# Designing a minibinder against an alpha/beta fold hydrolase

The target is an alpha/beta fold hydrolase from Gammaproteobacteria, possibly a single domain of a larger protein.

Target sequence: MTDPSATPVLPAAVVHGCAAGPAVPDVLLIHGAGGDHRHFPPALTDLPGVRVHALDLPGHGAAEGRFADSVEVYADAVAAYVESRGLARVVLAGHSMGGAVVMTLALRAPAWLRAQVLIGTGSRLKVLPVLFDLIDDDWPGAVATIVSGLFGPDADPAQVEAVRGRYLDGPPARLRADLRACTRFDIGERLGTLRLPTLVVSGALDVMTPPKYGRALAAAIPGAHHVEIAGAGHMLALERPQAVRAALAGFLTTLDHAQE

Its site combines helices and loops. Hydrophobic L128, V130, L131 and L134 lie near an acidic patch formed by D133, D136, D137 and D138. Basic R124, K126 and K212 also border the site, which extends to T145, S148 and the stretch from V207 to Y213.

Starting binder: EIKVELFEMKDDPDFSNLIFIKDEDDKFLMAVDKDGELDSLLQISKKSFEKILKKYKKIYENDKGDEYVKKFVEVIEKFLKN

Predicted starting complex, target first:
């Protein structure tokens, strides 16, 4: 039971798609630590026949409110967003920390949740303790270090610089809180209880959440399907947008067929 | 040409060792190891390592009985030498 005196803090959203009404599936895209909706490129937001909500979690991007150090708080915000808009058939797609948010919601089994897509994530999101030291004492160094692990070796330098600039412009406390939320997240023992359609997508060159994390998710969640994206690092949706789009679109088609 | 130093992370539930790597191009890297599997390979500049070292030297100066911090300082000093 939520505290009736607490005002829910809603994510902001950039909503894509012309379709309106309850028959149109809604896909919510949830970014990772320190990010915002721009972590999802047009290839993922411009899906035909689907309404896509690219979210900014509280305290991120255009969203009001405060960032949190708890995946559960972010999950509450996403649920509040879904319920405030009356969305009844939702696919949640989460990247990294956003994947933790998605799995947290999946464990709650809300009636509106149709399926989940887990992108560059894992059942535990380990954080190097030294990163907190860098955030506290050497913010530009912390950003440089994190960005060094975000992209594969063939990434577009302009894209890398755009992401680096956005991290650098954000408050250190936000990234610190998000990484603390990641460190606190561990649902490994509960993965086998998940019974919803699940797609797991990993970047083959991801050094932050290596593909073995995705394979472990798919092995533990009954019926999950794993796709490994060649040539992609941790920011796989930005690095290989068409491959990630193809995996997502194929999965969504499978959901439509199963529904009838 | 490749320099590697290891620091054991006692009682850490997620990591066994921190691994410090200086590659052939003089890039400074840090990784973690769990059960013999390398993970989380990140580039950390020499300047950032020097700031980390300075911080932990100060921590050690305030508690010289802390063998864990002493060992951490020694490993980073050895790694940054040359």
């Amino acid at each position: 039971m939520t505290d009736p005196s607490a005002t829910p803090v809603l994510p902001a959203a950039v909503v894509h798609g012309c379709a309106a009404g309850p028959a149109v599936p809604d896909v919510l895209l949830i970014h990772g630590a320190g990010g915002d909706h721009r972590h999802f490129p047009p290839a993922l937001t411009d899906l035909p026949g689907v309404r896509v909500h690219a979210l900014d979690l509280p305290g991120h991007g255009a969203a009001e409110g405060r960032f949190a150090d708890s995946v559960e708080v972010y999950a509450d915000a996403v649920a509040a967003y879904v319920e405030s808009r009356g969305l009844a058939r939702v696919v949640l797609a989460g990247h990294s920390m956003g994947g933790a948010v998605v799995m947290t919601l999946a464990l709650r089994a809300p009636a509106w949740l149709r399926a989940q897509v887990l992108i560059g994530t894992g059942s535990r999101l380990k954080v190097l303790p030294v990163l907190f030291d860098l955030i506290d004492d050497d913010w530009p160094g912390a950003v440089a270090t994190i960005v060094s692990g975000l992209f594969g070796p063939d990434a577009d330098p302009a894209q890398v610089e755009a992401v680096r600039g956005r991290y650098l412009d954000g408050p250190p406390a936000r990234l610190r809180a998000d990484l603390r939320a990641c460190t606190r997240f561990d649902i490994g023992e509960r993965l086998g209880t998940l019974r919803l359609p699940t797609l797991v997508v990993s970047g083959a060159l991801d050094v932050m959440t290596p593909p073995k994390y995705g394979r472990a998710l798919a092995a533990a969640i009954p019926g999950a399907h794993h796709v490994e994206i060649a040539g992609a690092g941790h920011m796989l949706a930005l690095e290989r947008p068409q491959a990630v789009r193809a995996a997502l679109a194929g999965f969504l088609t499978t959901l439509d067929h199963a529904q009838e | 040409e490749i320099k590697v130093e290891l620091f054991e992370m006692k009682d850490d539930p997620d990591f066994s060792n921190l691994i410090f790597i200086k590659d052939e191009d003089d890039k400074f890297l840090m990784a973690v190891d769990k059960d013999g599997e390398l993970d989380s390979l990140l580039q950390i500049s020499k300047k950032s390592f020097e700031k980390i070292l300075k911080k932990y030297k100060k921590i050690y100066e305030n508690d010289k009985g802390d063998e864990y911090v002493k060992k951490f300082v020694e490993v980073i000093e050895k790694f940054l030498k040359n």

The binder has 82 residues, so higher residue numbers always belong to the target. All structures and binding outcomes here are computational estimates, and none has been measured. Each round alters the reference, meaning the best design so far, and is compared with it.

## Helix 1 and the acidic patch

Round 1 places K34G + I52T in the binding region and is predicted to disfavor binding. I52, on the binder's helix 1, rests against V130 and L134, whereas the smaller, polar threonine reaches only V130. In a loop, G34 grazes K212 where lysine had no lasting contact. Poorer hydrophobic cover is a plausible cause, though the changes are not separated. The starting design remains the reference.

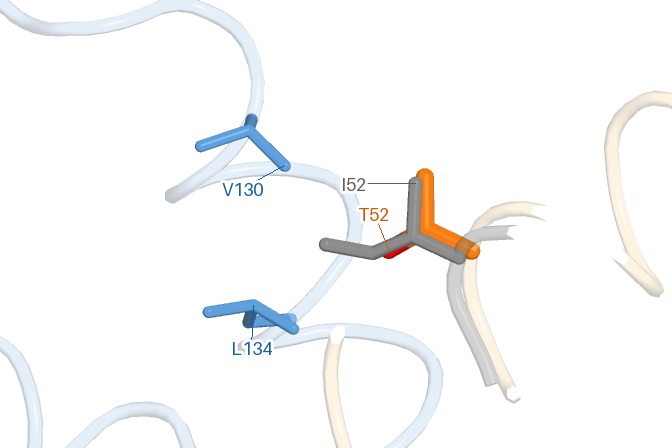
I52T near V130 and L134, with the old side chain in gray, the new one in orange and target residues in blue. Only one of the repeated predictions is pictured each time, with dashes for its possible hydrogen bonds; only those that persist from model to model count as bonds in the text.

Round 2 evaluates K34L + L38R + S48D + Y56M, which hurts predicted binding badly. S48 hydrogen-bonds to D138, and aspartate instead puts a negative charge beside that carboxylate. M56 gives up the tyrosine's hydrogen bond and packing with D133. Loop residue L34 gains contacts with K212 and Y213, while position 38 stays unengaged. Repulsion and a looser helix 1 probably outweigh the gains.

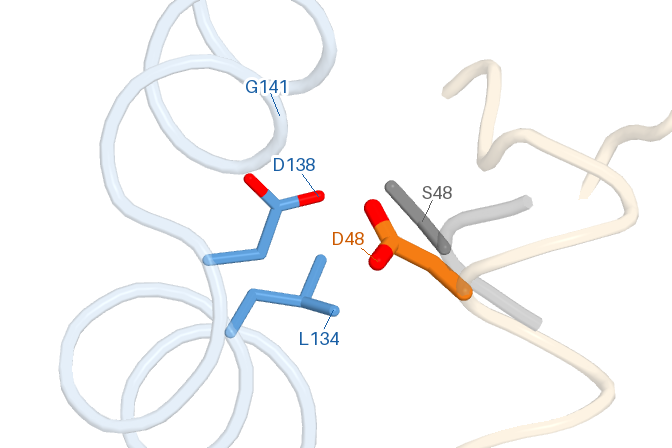
S48D beside the target's L134, D138 and G141.

In round 3, L38P + K55Y + Y56S is expected to weaken binding severely. The model cannot place this variant reliably, so only the old contacts guide us. K55 forms salt bridges with D133 and D137, and Y56 also holds D133. Tyrosine lacks the lysine's charge and serine lacks the tyrosine's reach, which may matter more than replacing the unengaged L38.

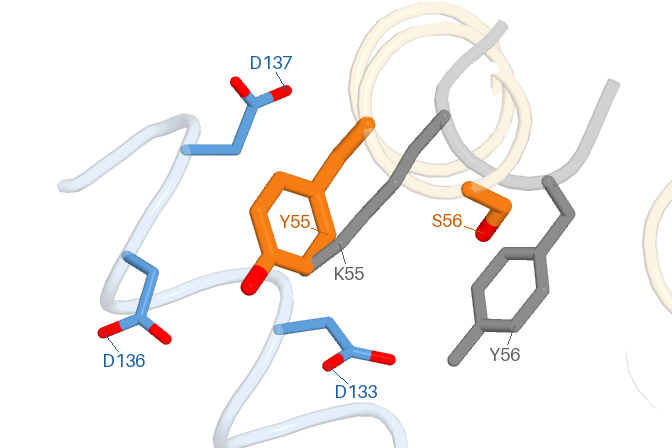
K55Y and Y56S with the target's D133, D136 and D137.

## The binder's loops and strands

Round 4 brings D14F + M30G + K55Q, and predicted binding is far worse than that of the reference. The docking is too uncertain to interpret. In the reference, loop residue D14 pairs with R124, M30 on strand 3 touches V130, and K55 pairs with the acidic patch. Removing both charges and the methionine side chain offers several explanations at once.

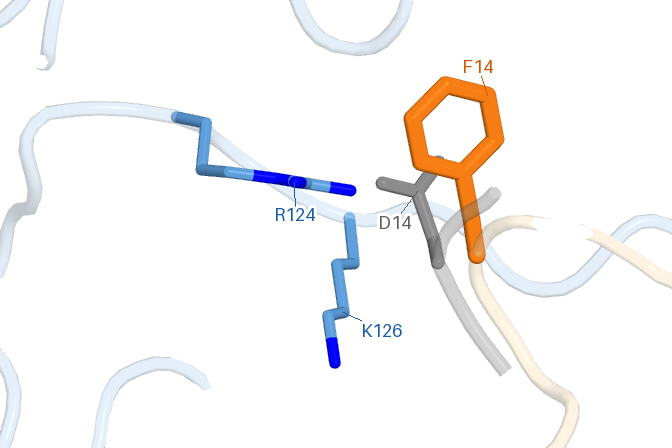
D14F near the target's R124 and K126.

In round 5, F15D + D39R + I44Y + S48L is predicted to strongly disfavor complex formation. Again, no dependable arrangement emerges. Originally, loop residue F15 lies against K126 and L128, D39 and I44 on strand 4 meet Y213 and T145 respectively, and S48 bonds to D138. Arginine at 39 may be unwelcome near the target's lysines, but every change disturbs an existing contact.

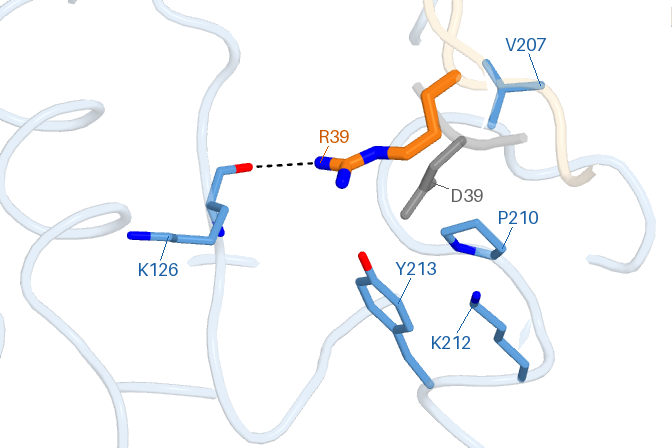
D39R with the target's K126, V207, P210, K212 and Y213.

In round 6, the D14N + E37D + L38K variant roughly keeps the predicted strength of the reference. N14 loses the R124 salt bridge and only brushes that region. The shorter D37 still pairs with K212, the backbone of K38 bonds to the same lysine, and D39 gains a salt bridge with K126. The R124 pairing therefore seems dispensable when other contacts can compensate. The reference stays.

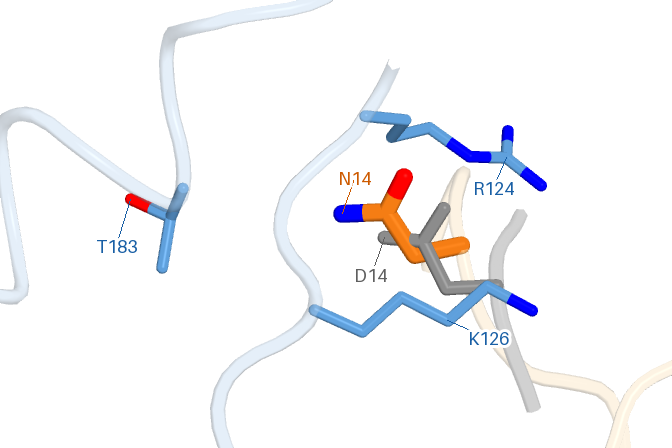
D14N near the target's R124, K126 and T183.

Round 7 introduces F15Y + K55E at the interface, which strongly disfavors binding in the model. Y15 keeps K126 but loses L128. On helix 1, glutamate replaces the lysine's salt bridges with a like charge near D137. Charge reversal is the likelier culprit, since the contact between 15 and L128 also disappears in round 6 without an overall penalty.

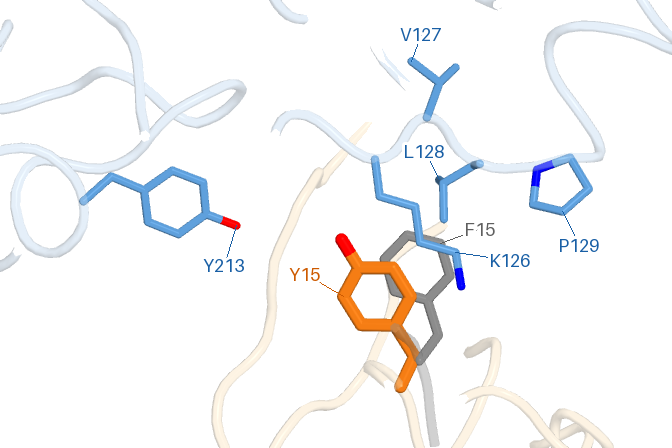
F15Y with the target's K126, V127, L128, P129 and Y213.

Round 8 tests S40A + I44A on strand 4, which greatly hurts predicted binding. The resulting complex is too uncertain to read. S40 bonds to V207 backbone to backbone, something alanine could in principle preserve, while I44 leans on T145. Lost side-chain bulk may be responsible, as may alanine's weaker preference for strands.

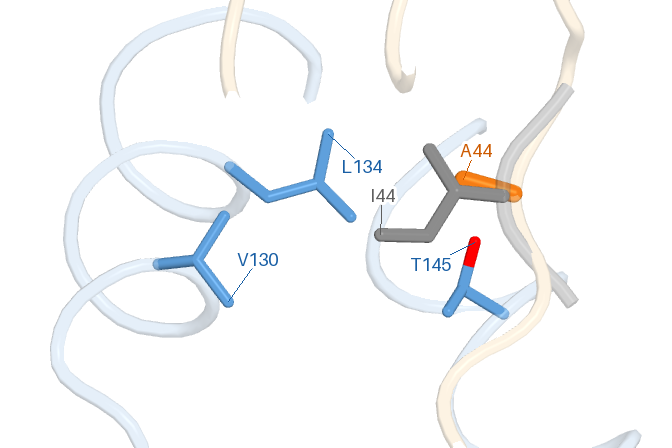
I44A near the target's V130, L134 and T145.

In round 9, M9I + E50K is expected to leave binding about as it is. Loop residue M9 touches P129, and isoleucine lets that contact go. Position 50 on helix 1 has no persistent partner with either charge. The P129 contact appears to contribute little, and neither change is kept.

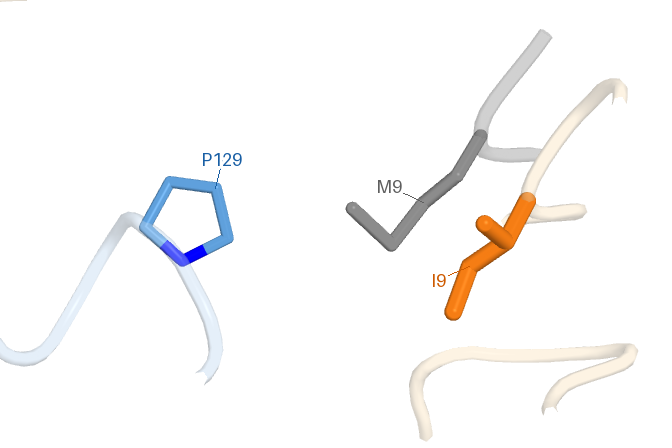
M9I beside the target's P129.

## Strand 4 alongside helix 1

Round 10 makes S40K + Q43E + I52L + K71E, and predicted binding is better than that of the reference. K40 retains the backbone bond to V207, while its long side chain lies against L128 and hydrogen-bonds to Y213 and the backbone of M208. E43 preserves the backbone bonds to T145 and S148. L52 keeps L134 and trades V130 for D133, and position 71 on helix 2 stays out of contact.

The lysine's reach is an attractive explanation, although its effect is not isolated. All four changes enter the new reference.

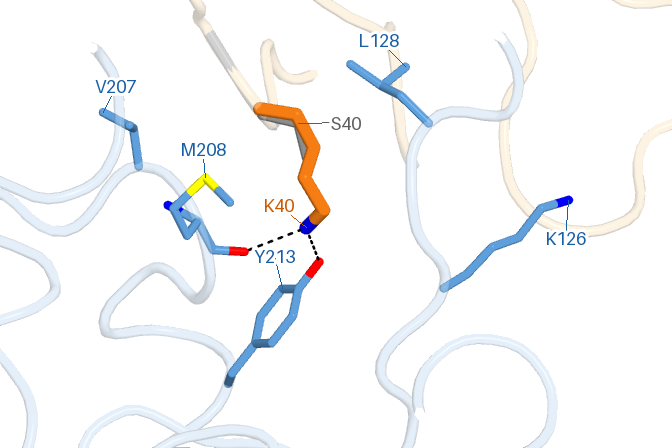
S40K among the target's K126, L128, V207, M208 and Y213.

In round 11, E37L + L42I + K55E is predicted to make complex formation much less favorable. No trustworthy binding geometry is found. Leucine cannot maintain the salt bridge from 37 to K212, and isoleucine's earlier branching may fit poorly where L42 meets L131 and T145. K55E again points an acid toward the acidic patch, as in round 7.

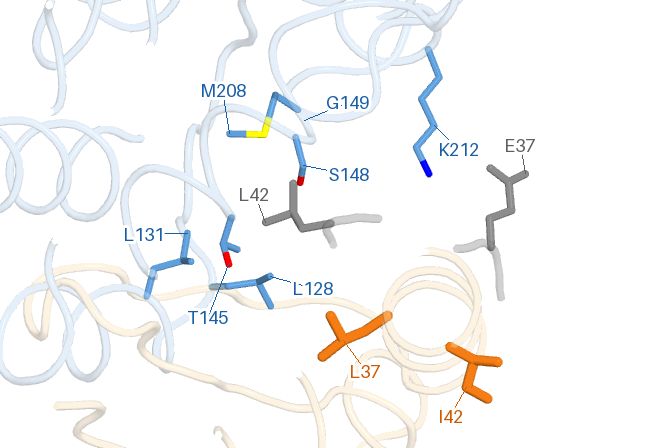
L42I and E37L, with the variant superposed on the earlier design's pose, near the target's L131, T145, M208 and K212.

In round 12, the L38P + K51I + N82D variant gains predicted strength over the reference. I51 on helix 1 gives up a salt bridge to D138 but still lies against that residue. Neither loop position, 38 or 82, holds the target before or after. Strand 4 gains contacts, with K40 reaching V127, L42 reaching M208 and I44 regaining T145.

Proline may settle the loop leading into that strand, though the contacts cannot assign credit. Its acceptance here also suggests that the trouble in round 3 lay at 55 or 56. This variant becomes the reference.

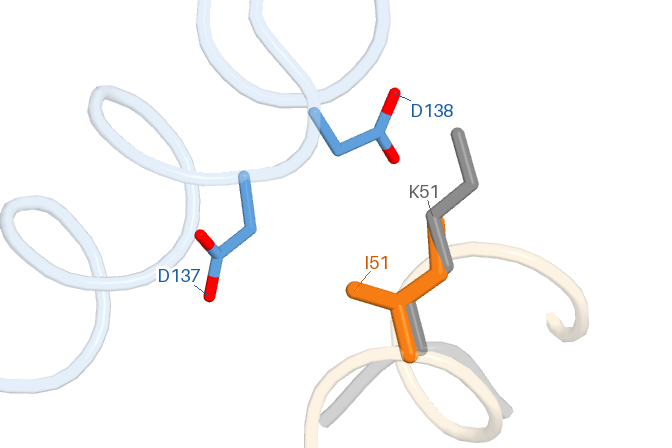
K51I beside the target's D137 and D138.

Round 13 puts D12F + K55Q in the binding region, which strongly disfavors predicted binding. Loop residue 12 exchanges a salt bridge with K126 for nonpolar contact with P129. Q55 still touches D137 but cannot form the lysine's ion pairs. Several binder residues gain contact with L128, apparently too little to offset the lost charge pairing.

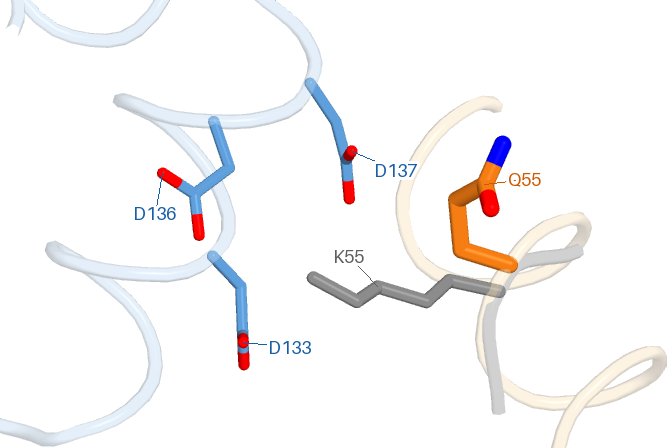
K55Q facing the target's D133, D136 and D137.

Round 14 evaluates I44V + K55R, which helps predicted binding. R55 keeps the salt bridges to D133 and D137 and now lies against both residues, plausibly because its broad guanidinium group spans the patch well. V44 loses L134 and only skims T145, while F15 gains V127 and L128.

Both changes pass into the reference. The salt bridge from D12 to K126 disappears here too, which points toward K55Q as the main liability in round 13.

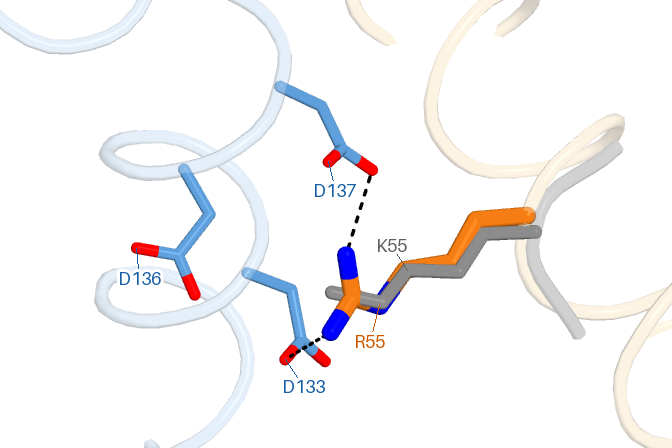
K55R facing the target's D133, D136 and D137.

## Hydrophobic and aromatic contacts

In round 15, D12W + D14Q + D39H + L42N is expected to weaken binding sharply. The variant's placement is unreliable. In the reference, D12 only skirts P129, but D14 pairs with R124, D39 holds K126 and Y213, and L42 covers L131 and T145. Removing acids near basic residues and making a hydrophobic contact polar could both contribute.

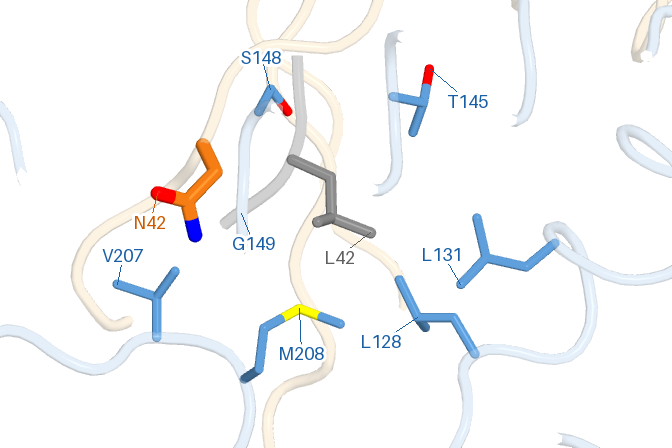
L42N, with the variant overlaid on the earlier design's pose, near the target's L128, L131, T145 and M208.

Round 16 makes K40E + L42Q, and predicted binding falls far below that of the reference. E40 bonds to V207 through its backbone but loses the lysine's contacts with L128 and M208. Q42 touches T145 and M208 and bonds to the backbone of T145, yet leaves L131. D39 also loses its salt bridge with K126. The new hydrogen bonds seem a poor exchange for nonpolar packing along strand 4.

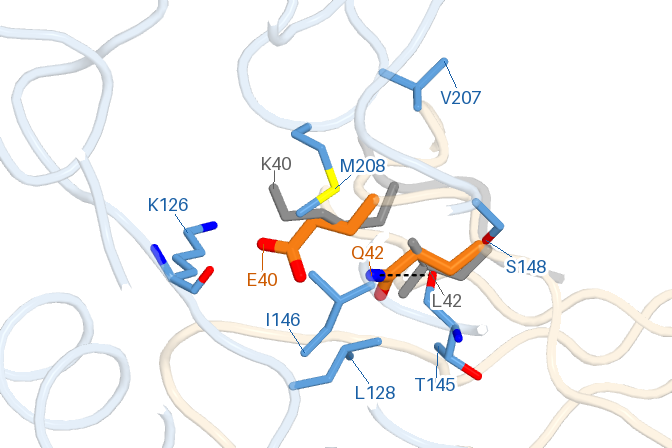
L42Q and K40E among the target's L128, T145, V207 and M208.

In round 17, F15E + E37L + Y56F is predicted to disfavor complex formation heavily. E15 abandons the ring's contacts with K126, V127 and L128, and L37 loses a faint contact with K212. F56 still meets V130 and D133 but lacks the hydroxyl that bonds to D133. The lost ring at 15 and the lost hydroxyl at 56 are both reasonable suspects.

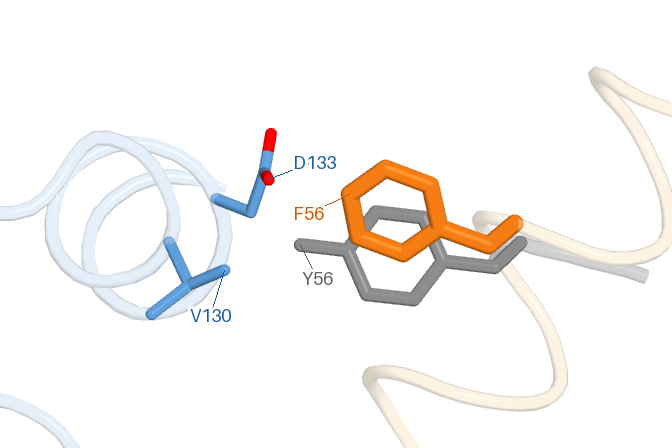
Y56F beside the target's V130 and D133.

## The whole interface

The best design is the one from round 14, with a confidently modelled interface and far better predicted binding than the start. It carries L38P + S40K + Q43E + I44V + K51I + I52L + K55R + K71E + N82D.

Final binder: EIKVELFEMKDDPDFSNLIFIKDEDDKFLMAVDKDGEPDKLLEVSKKSFEILLKRYKKIYENDKGDEYVKEFVEVIEKFLKD

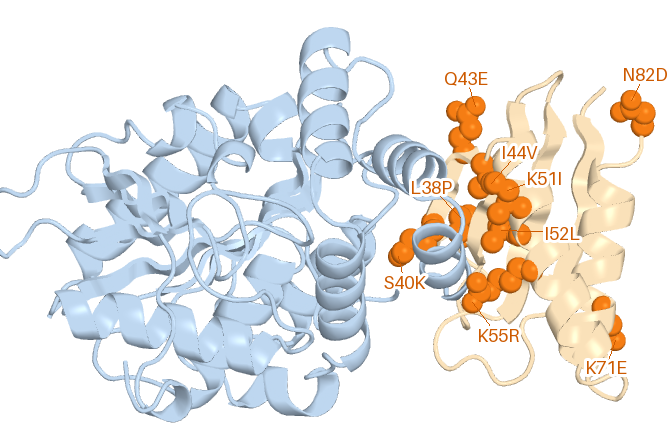
The final complex, with the target in pale blue, the binder in pale orange and side chains that differ from the start as orange spheres.

Because changes arrive in groups, preferences at single positions remain inferences. On helix 1, the predictions favor a positive charge at 55, with arginine in the best design, facing D133 and D137. They also favor tyrosine at 56 and serine at 48 to donate hydrogen bonds to the acidic patch, and leucine at 52 to cover V130 and L134. Position 51 can do without a charge.

Along strand 4, they favor aspartate at 39 for K126 and Y213, lysine at 40 for L128 and M208, leucine at 42 for L131 and T145, and backbone hydrogen bonds from 43. In the loops, phenylalanine at 15 suits the stretch from K126 to L128.

The predictions argue against acidic side chains at 15, 40, 48 or 55, a neutral residue at 55, polar replacements at 42 or 52, and loss of the hydroxyl-bearing ring at 56.